The binder covers a mostly helical surface on a predicted transcriptional regulator from Brachybacterium. Leucines and aromatic side chains make much of this surface hydrophobic, with charged residues scattered among them. All structures and binding effects described here come from computational prediction, not from experiment.

Target sequence: MSPAHPTHVRAADDDPDDDQLVAELTGLLAEVDGFAELAERMALLSDERRLRILFCLHAHPGVRSSDVARVIDAHESTTSHALALLRDAGWVRARRVGREVRYELADAFVHDLLHDLGSDHLPGVHHSHDRP

The starting design is a 63-residue minibinder with two helices joined by a loop: SLTERVKEVFKELLDAALDRVREAFGKDPKEFAKALAIVVGIKELEKKVVEKLEERERRRRRS

This is the structural model for those sequences.
């Protein structure tokens, strides 16, 4: 007892709520600004070395770029450049502590994501010299 | 509501992308990096879409 409209007979299983959702989502996506900026920010994350830097900073917040370079086994100049790119994109924050610049993760979602992924095990990345 | 349904769509996309991240983690660094970027991108897009929904709601209240 629910024939609502002739428009509901065209395609089997068409749901007016689903059609409304598709229409609204289409309009919303057309109104979203900043896709180019989003793409640029994401491209920085889709790099193996830069991700190693982010994991390093997750495990060791507040370290210098030389410390990061040592942990990820990379040249200091390459590491410093990557940190600058990540900082300018908002993924990393630089803070001055005395005469030094120290780095940490700046994005809460990335922080939480890396935490969830490595919550058990990043023991080899830390300061410990406990060798098996 | 429309907002709830949109959030559900993003949650489903995010969960699927997270499965790819977890599968690649520790096994395939290139796939891991791509999958991670996709996860972050889905979250950023959700934020932009939800912001537009809230902006539309504010306009409705003013009119």
């Amino acid at each position: 007892m629910s024939p609502a409209h002739p428009t509901h007979v065209r395609a089997a299983d068409d749901d007016p709520d689903d059609d409304q959702l598709v229409a609204e989502l289409t309009g919303l996506l057309a109104e979203v600004d900043g896709f180019a900026e989003l793409a640029e920010r994401m491209a920085l994350l889709s790099d193996e070395r830069r991700l190693r830097i982010l994991f390093c900073l997750h495990a060791h917040p507040g370290v210098r770029s030389s410390d990061v370079a040592r942990v990820i086994d990379a040249h200091e100049s390459t590491t410093s450049h990557a940190l600058a790119l990540l900082r300018d994109a908002g993924w990393v924050r630089a803070r001055r502590v005395g005469r030094e610049v120290r780095y940490e993760l700046a994005d809460a979602f990335v922080h939480d994501l890396l935490h969830d992924l490595g919550s058990d095990h990043l023991p080899g990345v830390h300061h410990s010299h406990d060798r098996p | 509501s429309l907002t709830e349904r949109v959030k559900e769509v993003f949650k489903e996309l995010l969960d699927a992308a997270l499965d790819r991240v977890r599968e690649a983690f520790g096994k395939d660094p290139k796939e891991f990096a791509k999958a991670l970027a996709i996860v972050v991108g889905i979250k950023e897009l959700e934020k932009k879409v939800v912001e537009k929904l809230e902006e539309r709601e504010r306009r409705r209240r003013r009119s």

Each trial alters the working design, the best found so far, and is compared with it. Substitutions are always in the binder.

The first trial, Val9→Trp in the first helix, makes the modelled interaction weaker. Valine only grazes the target's Leu21, whereas tryptophan lies against the target's Leu25. The new contact does not explain the loss, though the large ring may be hard to accommodate here. Valine stays.

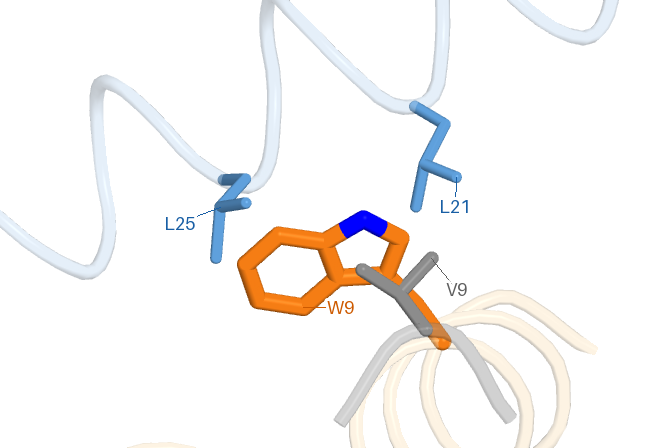
Val9→Trp near the target's Leu21 and Leu25, with the old side chain gray, the new one orange and target residues blue. Throughout, dashed lines are the polar contacts of just the one model drawn; the description keeps to bonds found in a majority of the models.

With Leu36→Gly in the second helix, the modelled interaction gets much weaker. Leucine rests on the target's Leu51 and Leu113, and without it the binder has no reliably predicted placement. Glycine removes a hydrophobic side chain and tends to destabilize helices, and either effect could contribute. Leucine is retained.

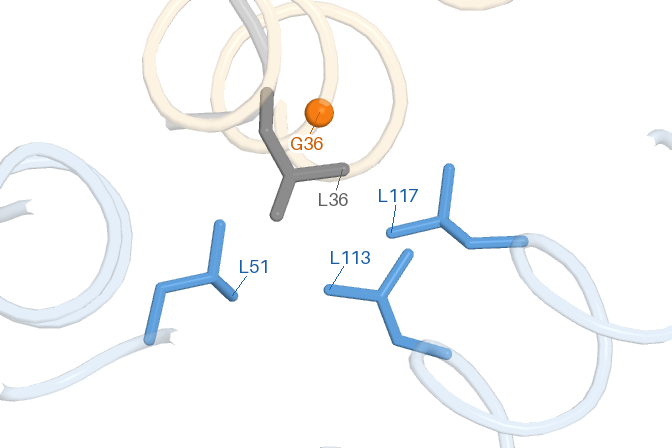
Leu36→Gly beside the target's Leu51, Leu113 and Leu117.

Lys43→Val, further along that helix, scores below the working design. Lysine lies against the target's Phe109, while the valine variant cannot be docked with confidence. A short, branched side chain may fail to cover the ring as lysine's long one does, and it is less suited to a helix. The substitution is dropped.

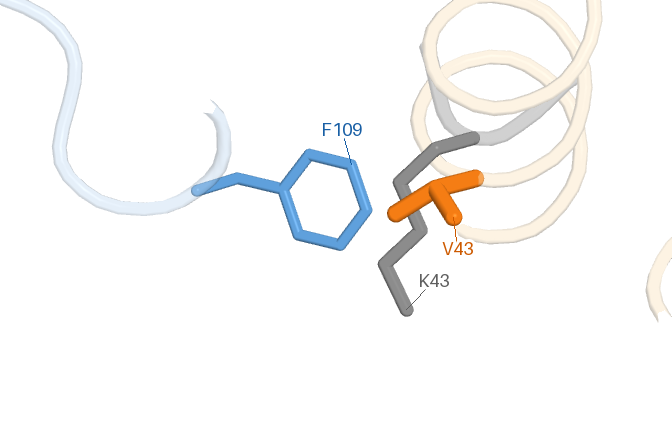
Lys43→Val beside the target's Phe109.

Arg59→Trp, near the binder's C-terminus, leaves the modelled interaction essentially unchanged. Arginine only brushes the target's Glu31, and tryptophan finds no consistent partner. The position seems too peripheral to matter much, and arginine remains.

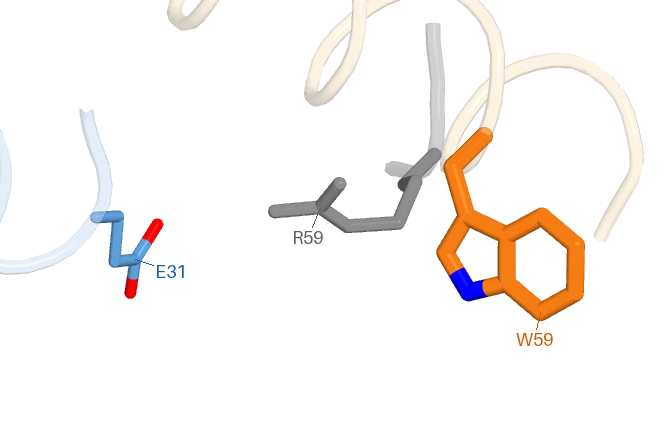
Arg59→Trp near the target's Glu31.

The modelled interaction weakens with Arg56→Met, about a turn back along the helix. Arginine forms a salt bridge with the target's Glu24 and also leans on its Leu28; with methionine, the binder's placement becomes uncertain. Methionine offers a flexible nonpolar chain but no charge, which suggests that the positive charge is useful on this acidic stretch. Arginine is kept.

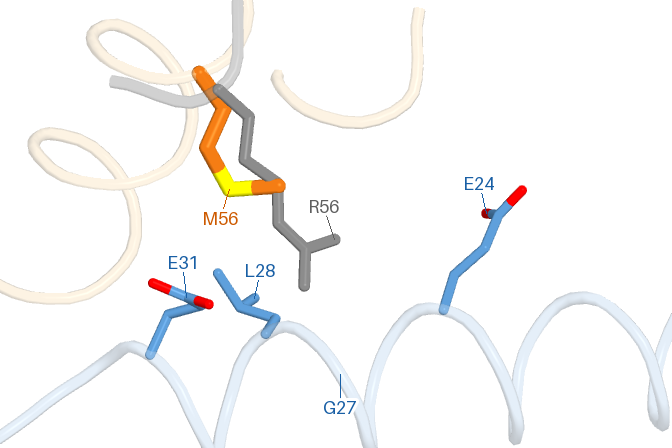
Arg56→Met with the target's Glu24, Gly27, Leu28 and Glu31.

Together, Val49→Gly and Leu53→Gln score far below the working design. Both original side chains, on successive turns of the second helix, press on the target's Leu28, and the variant yields no dependable arrangement of the complex. Deleting one and making the other polar probably strips that leucine of its hydrophobic cover, although their separate effects are unknown. Neither is adopted.

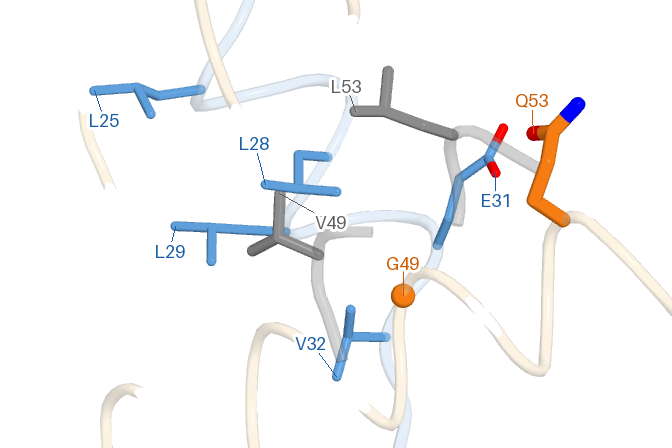
Val49→Gly and Leu53→Gln near the target's Leu25, Leu28, Leu29 and Val32.

Phe25→Asp, in the binder's loop, scores about level with the working design. Phenylalanine sits on the target's Phe55 and Leu117, while aspartate merely skims its His121. The binder also loses Arg5's hydrogen bond to the Asp17 backbone, Ala33's contact with Leu51 and Arg56's salt bridge with Glu24. The contacts do not explain why these losses cost so little. The working design stands.

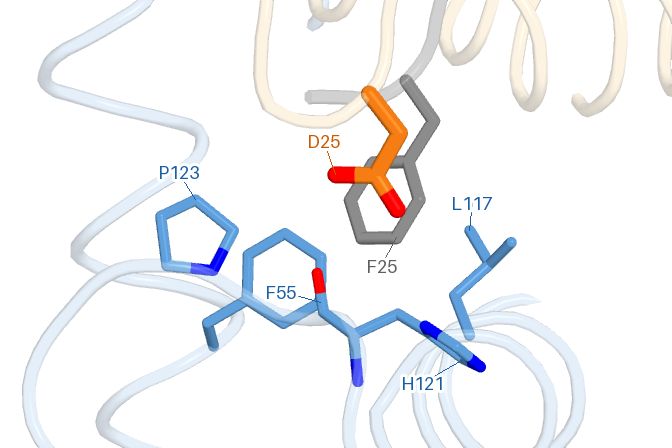
Phe25→Asp with the target's Phe55, Leu117, His121 and Pro123.

Combining Phe25→Leu with Leu53→Ala makes the modelled interaction stronger. The loop residue shifts from the target's Phe55 and Leu117 to its Leu122. Alanine still reaches the target's Leu28, which now meets the binder's Leu2 as well. Smaller nonpolar side chains may let the helices settle more comfortably, but the gain cannot be assigned to either substitution alone. Both enter the working design.

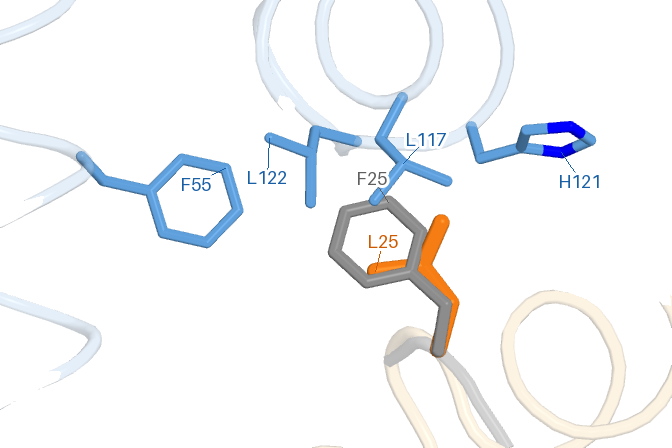
Phe25→Leu with the target's Phe55, Leu117, His121 and Leu122.

Arg5→Thr with Ala53→Ile scores below this new working design. Threonine preserves the first helix's contact with the target's Leu21, and isoleucine preserves the one with its Leu28. The binder's Lys52 gains Leu28, but its Leu2 loses that residue and its Leu45 loses the target's Leu29. Extra bulk at position 53 may disturb the local fit, though threonine could equally be responsible. The pair is discarded.

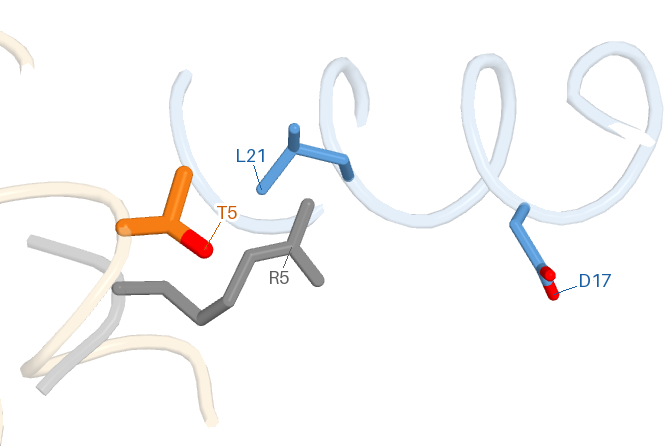
Arg5→Thr near the target's Asp17 and Leu21.

Lys43→His strengthens the modelled interaction. The partner is the target's Phe109 both before and after, so the contacts alone do not account for the gain. A flat imidazole ring may fit the aromatic surface better than flexible lysine, while offering reach that valine lacked. Histidine is carried forward.

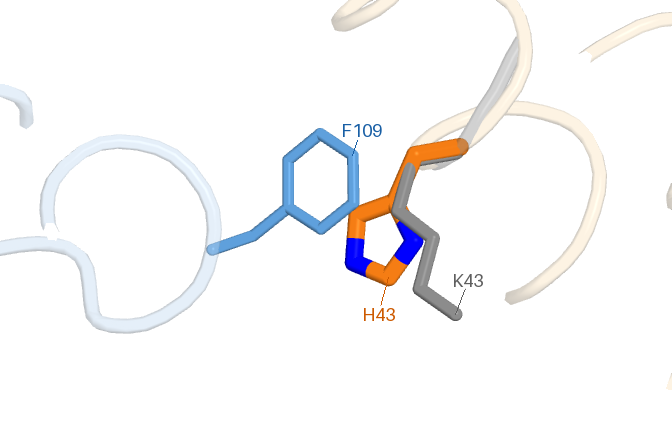
Lys43→His beside the target's Phe109.

Arg60→Asn, near the end of the second helix, makes little difference to the modelled interaction. Arginine's salt bridge with the target's Glu24 disappears, asparagine makes no lasting contact, and the binder's Leu45 slips off the target's Leu29. An ion pair at an exposed helix end competes with water, which may be why this one is dispensable. The working design keeps arginine.

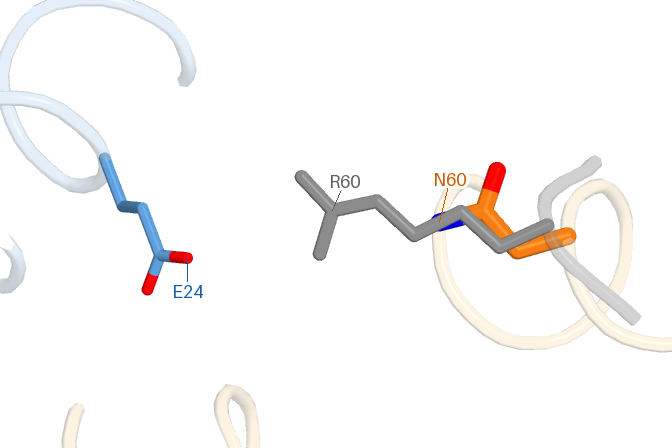
Arg60→Asn near the target's Glu24.

With Leu36→Phe, the design scores above the working design. Phenylalanine keeps leucine's contacts with the target's Leu51 and Leu113 and extends to its Leu45, Leu114 and Leu117. The larger ring appears to fill a leucine-lined hollow more completely, a reading consistent with the heavy penalty for glycine here. Phenylalanine joins the working design.

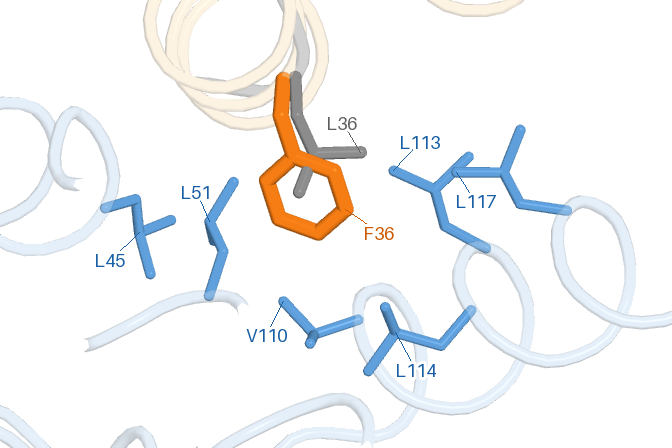
Leu36→Phe among the target's Leu45, Leu51, Val110, Leu113, Leu114 and Leu117.

Val49→Ile leaves the modelled interaction about as strong as before. Isoleucine reaches the target's Leu29 in addition to its Leu28. Nearby, the binder's Lys48 gains Leu38, its Lys52 gains Leu28, and its Arg56 hydrogen-bonds to the Gly27 backbone. However, its Val6 and Val9 leave the target's Leu25, and its Leu45 leaves Leu29. The extra carbon seems to redistribute the packing with no net benefit, so valine stays.

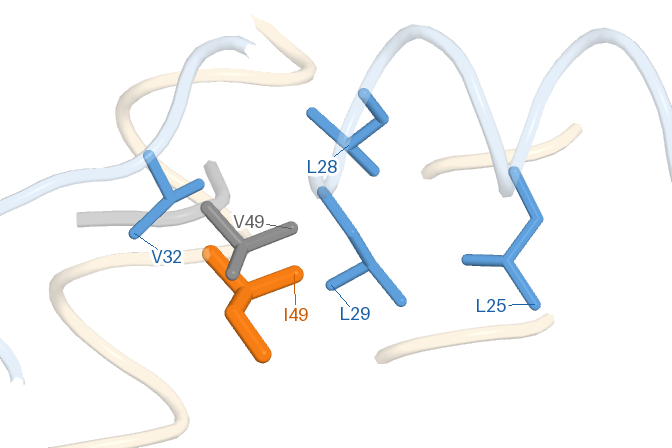
Val49→Ile with the target's Leu25, Leu28, Leu29 and Val32.

In the binder's loop, Leu25→Tyr scores on a par with the working design. Leucine by now only grazes the target's Leu117, whereas tyrosine lies against both Leu117 and Phe55. The binder's Val40 gains the target's Met42, while its Leu45 loses Leu29. As with aspartate earlier, a very different side chain has little effect, suggesting a tolerant position. Leucine remains.

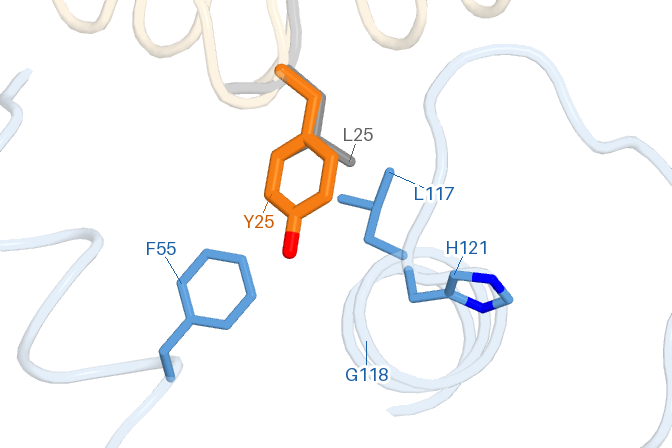
Leu25→Tyr with the target's Phe55, Leu117, Gly118 and His121.

Arg5→Ile and Ile38→Val, one in each helix, together leave the modelled interaction much the same. Arginine's hydrogen bond to the target's Asp17 backbone and its contact with Leu21 vanish, as does isoleucine's faint touch on the target's Met42. Neither replacement engages the target steadily. The binder's Leu2 takes over from Val6 and Val9 on the target's Leu25, its Val40 and Lys52 gain Met42 and Leu28, and its Leu45 loses Leu29. These shifts may offset one another, and neither substitution is kept.

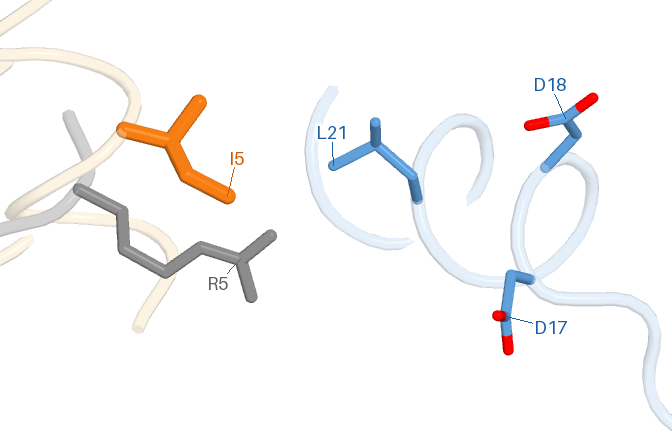
Arg5→Ile near the target's Asp17, Asp18 and Leu21.

Ala37→Thr with Glu44→Asp, both in the second helix, makes the modelled interaction much weaker. Threonine retains alanine's contacts with the target's Met42 and Leu45, and hydrogen-bonds to the backbone of Ser46, where alanine simply rested. Aspartate keeps the contact with the target's Leu38, the salt bridge with Arg41 and the unfavorable proximity to Asp107, but no longer reaches Trp91. The binder's Ala33 loses Ser46, and its Val6 and Val9 lose the target's Leu25, while its Leu2, Val40 and Lys52 make the same gains as in the preceding trial. Crowding by threonine, aspartate's shorter reach and the lower helix propensity of both are plausible causes that this trial cannot separate. Both are dropped.

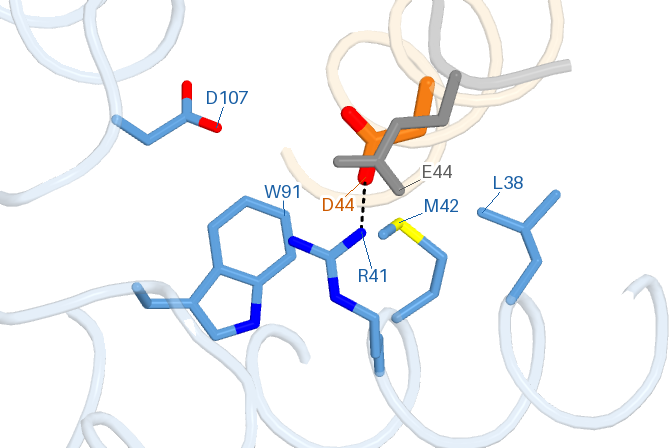
Glu44→Asp with the target's Leu38, Arg41, Met42, Trp91 and Asp107.

The best design overall carries Phe25→Leu, Leu36→Phe, Lys43→His and Leu53→Ala. It scores far above the starting design, and its interface is predicted with confidence.

Final sequence: SLTERVKEVFKELLDAALDRVREALGKDPKEFAKAFAIVVGIHELEKKVVEKAEERERRRRRS

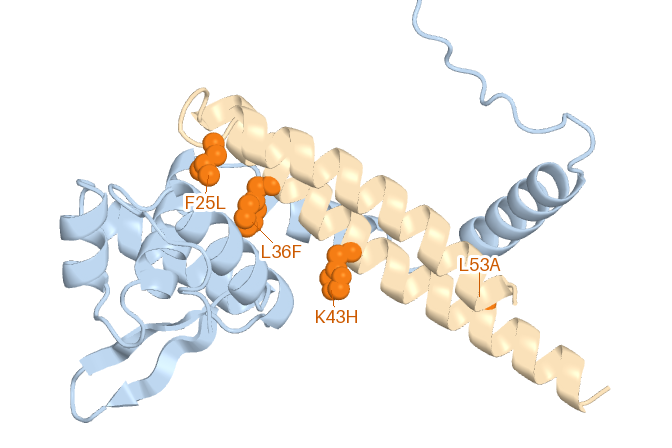
The whole final complex, with the target pale blue, the binder pale orange and side chains that differ from the start shown as orange spheres.

Against this target, the predictions favor a binder whose second helix carries most of the interface. Position 36 does best with a large hydrophobic side chain, phenylalanine among those tried, set into the target's leucines. The binder's Phe32, Val39 and Val40 extend that nonpolar face, though they were never varied. Position 43 prefers histidine against the target's Phe109. Modest nonpolar residues at 49 and 53 cover the target's Leu28, and arginine at 56 supplies a positive charge near its Glu24 and Glu31. Binder positions 25, 59 and 60 are more forgiving.

The predictions argue against glycine at 36, tryptophan at 9, valine at 43 and methionine at 56. They also disfavor glycine at 49 with glutamine at 53, threonine at 5 with isoleucine at 53, and threonine at 37 with aspartate at 44, each tested only as a pair. Added contacts at the margins bring no assured benefit; the most readily explained gain in predicted binding comes from filling the hydrophobic hollow at the heart of the site.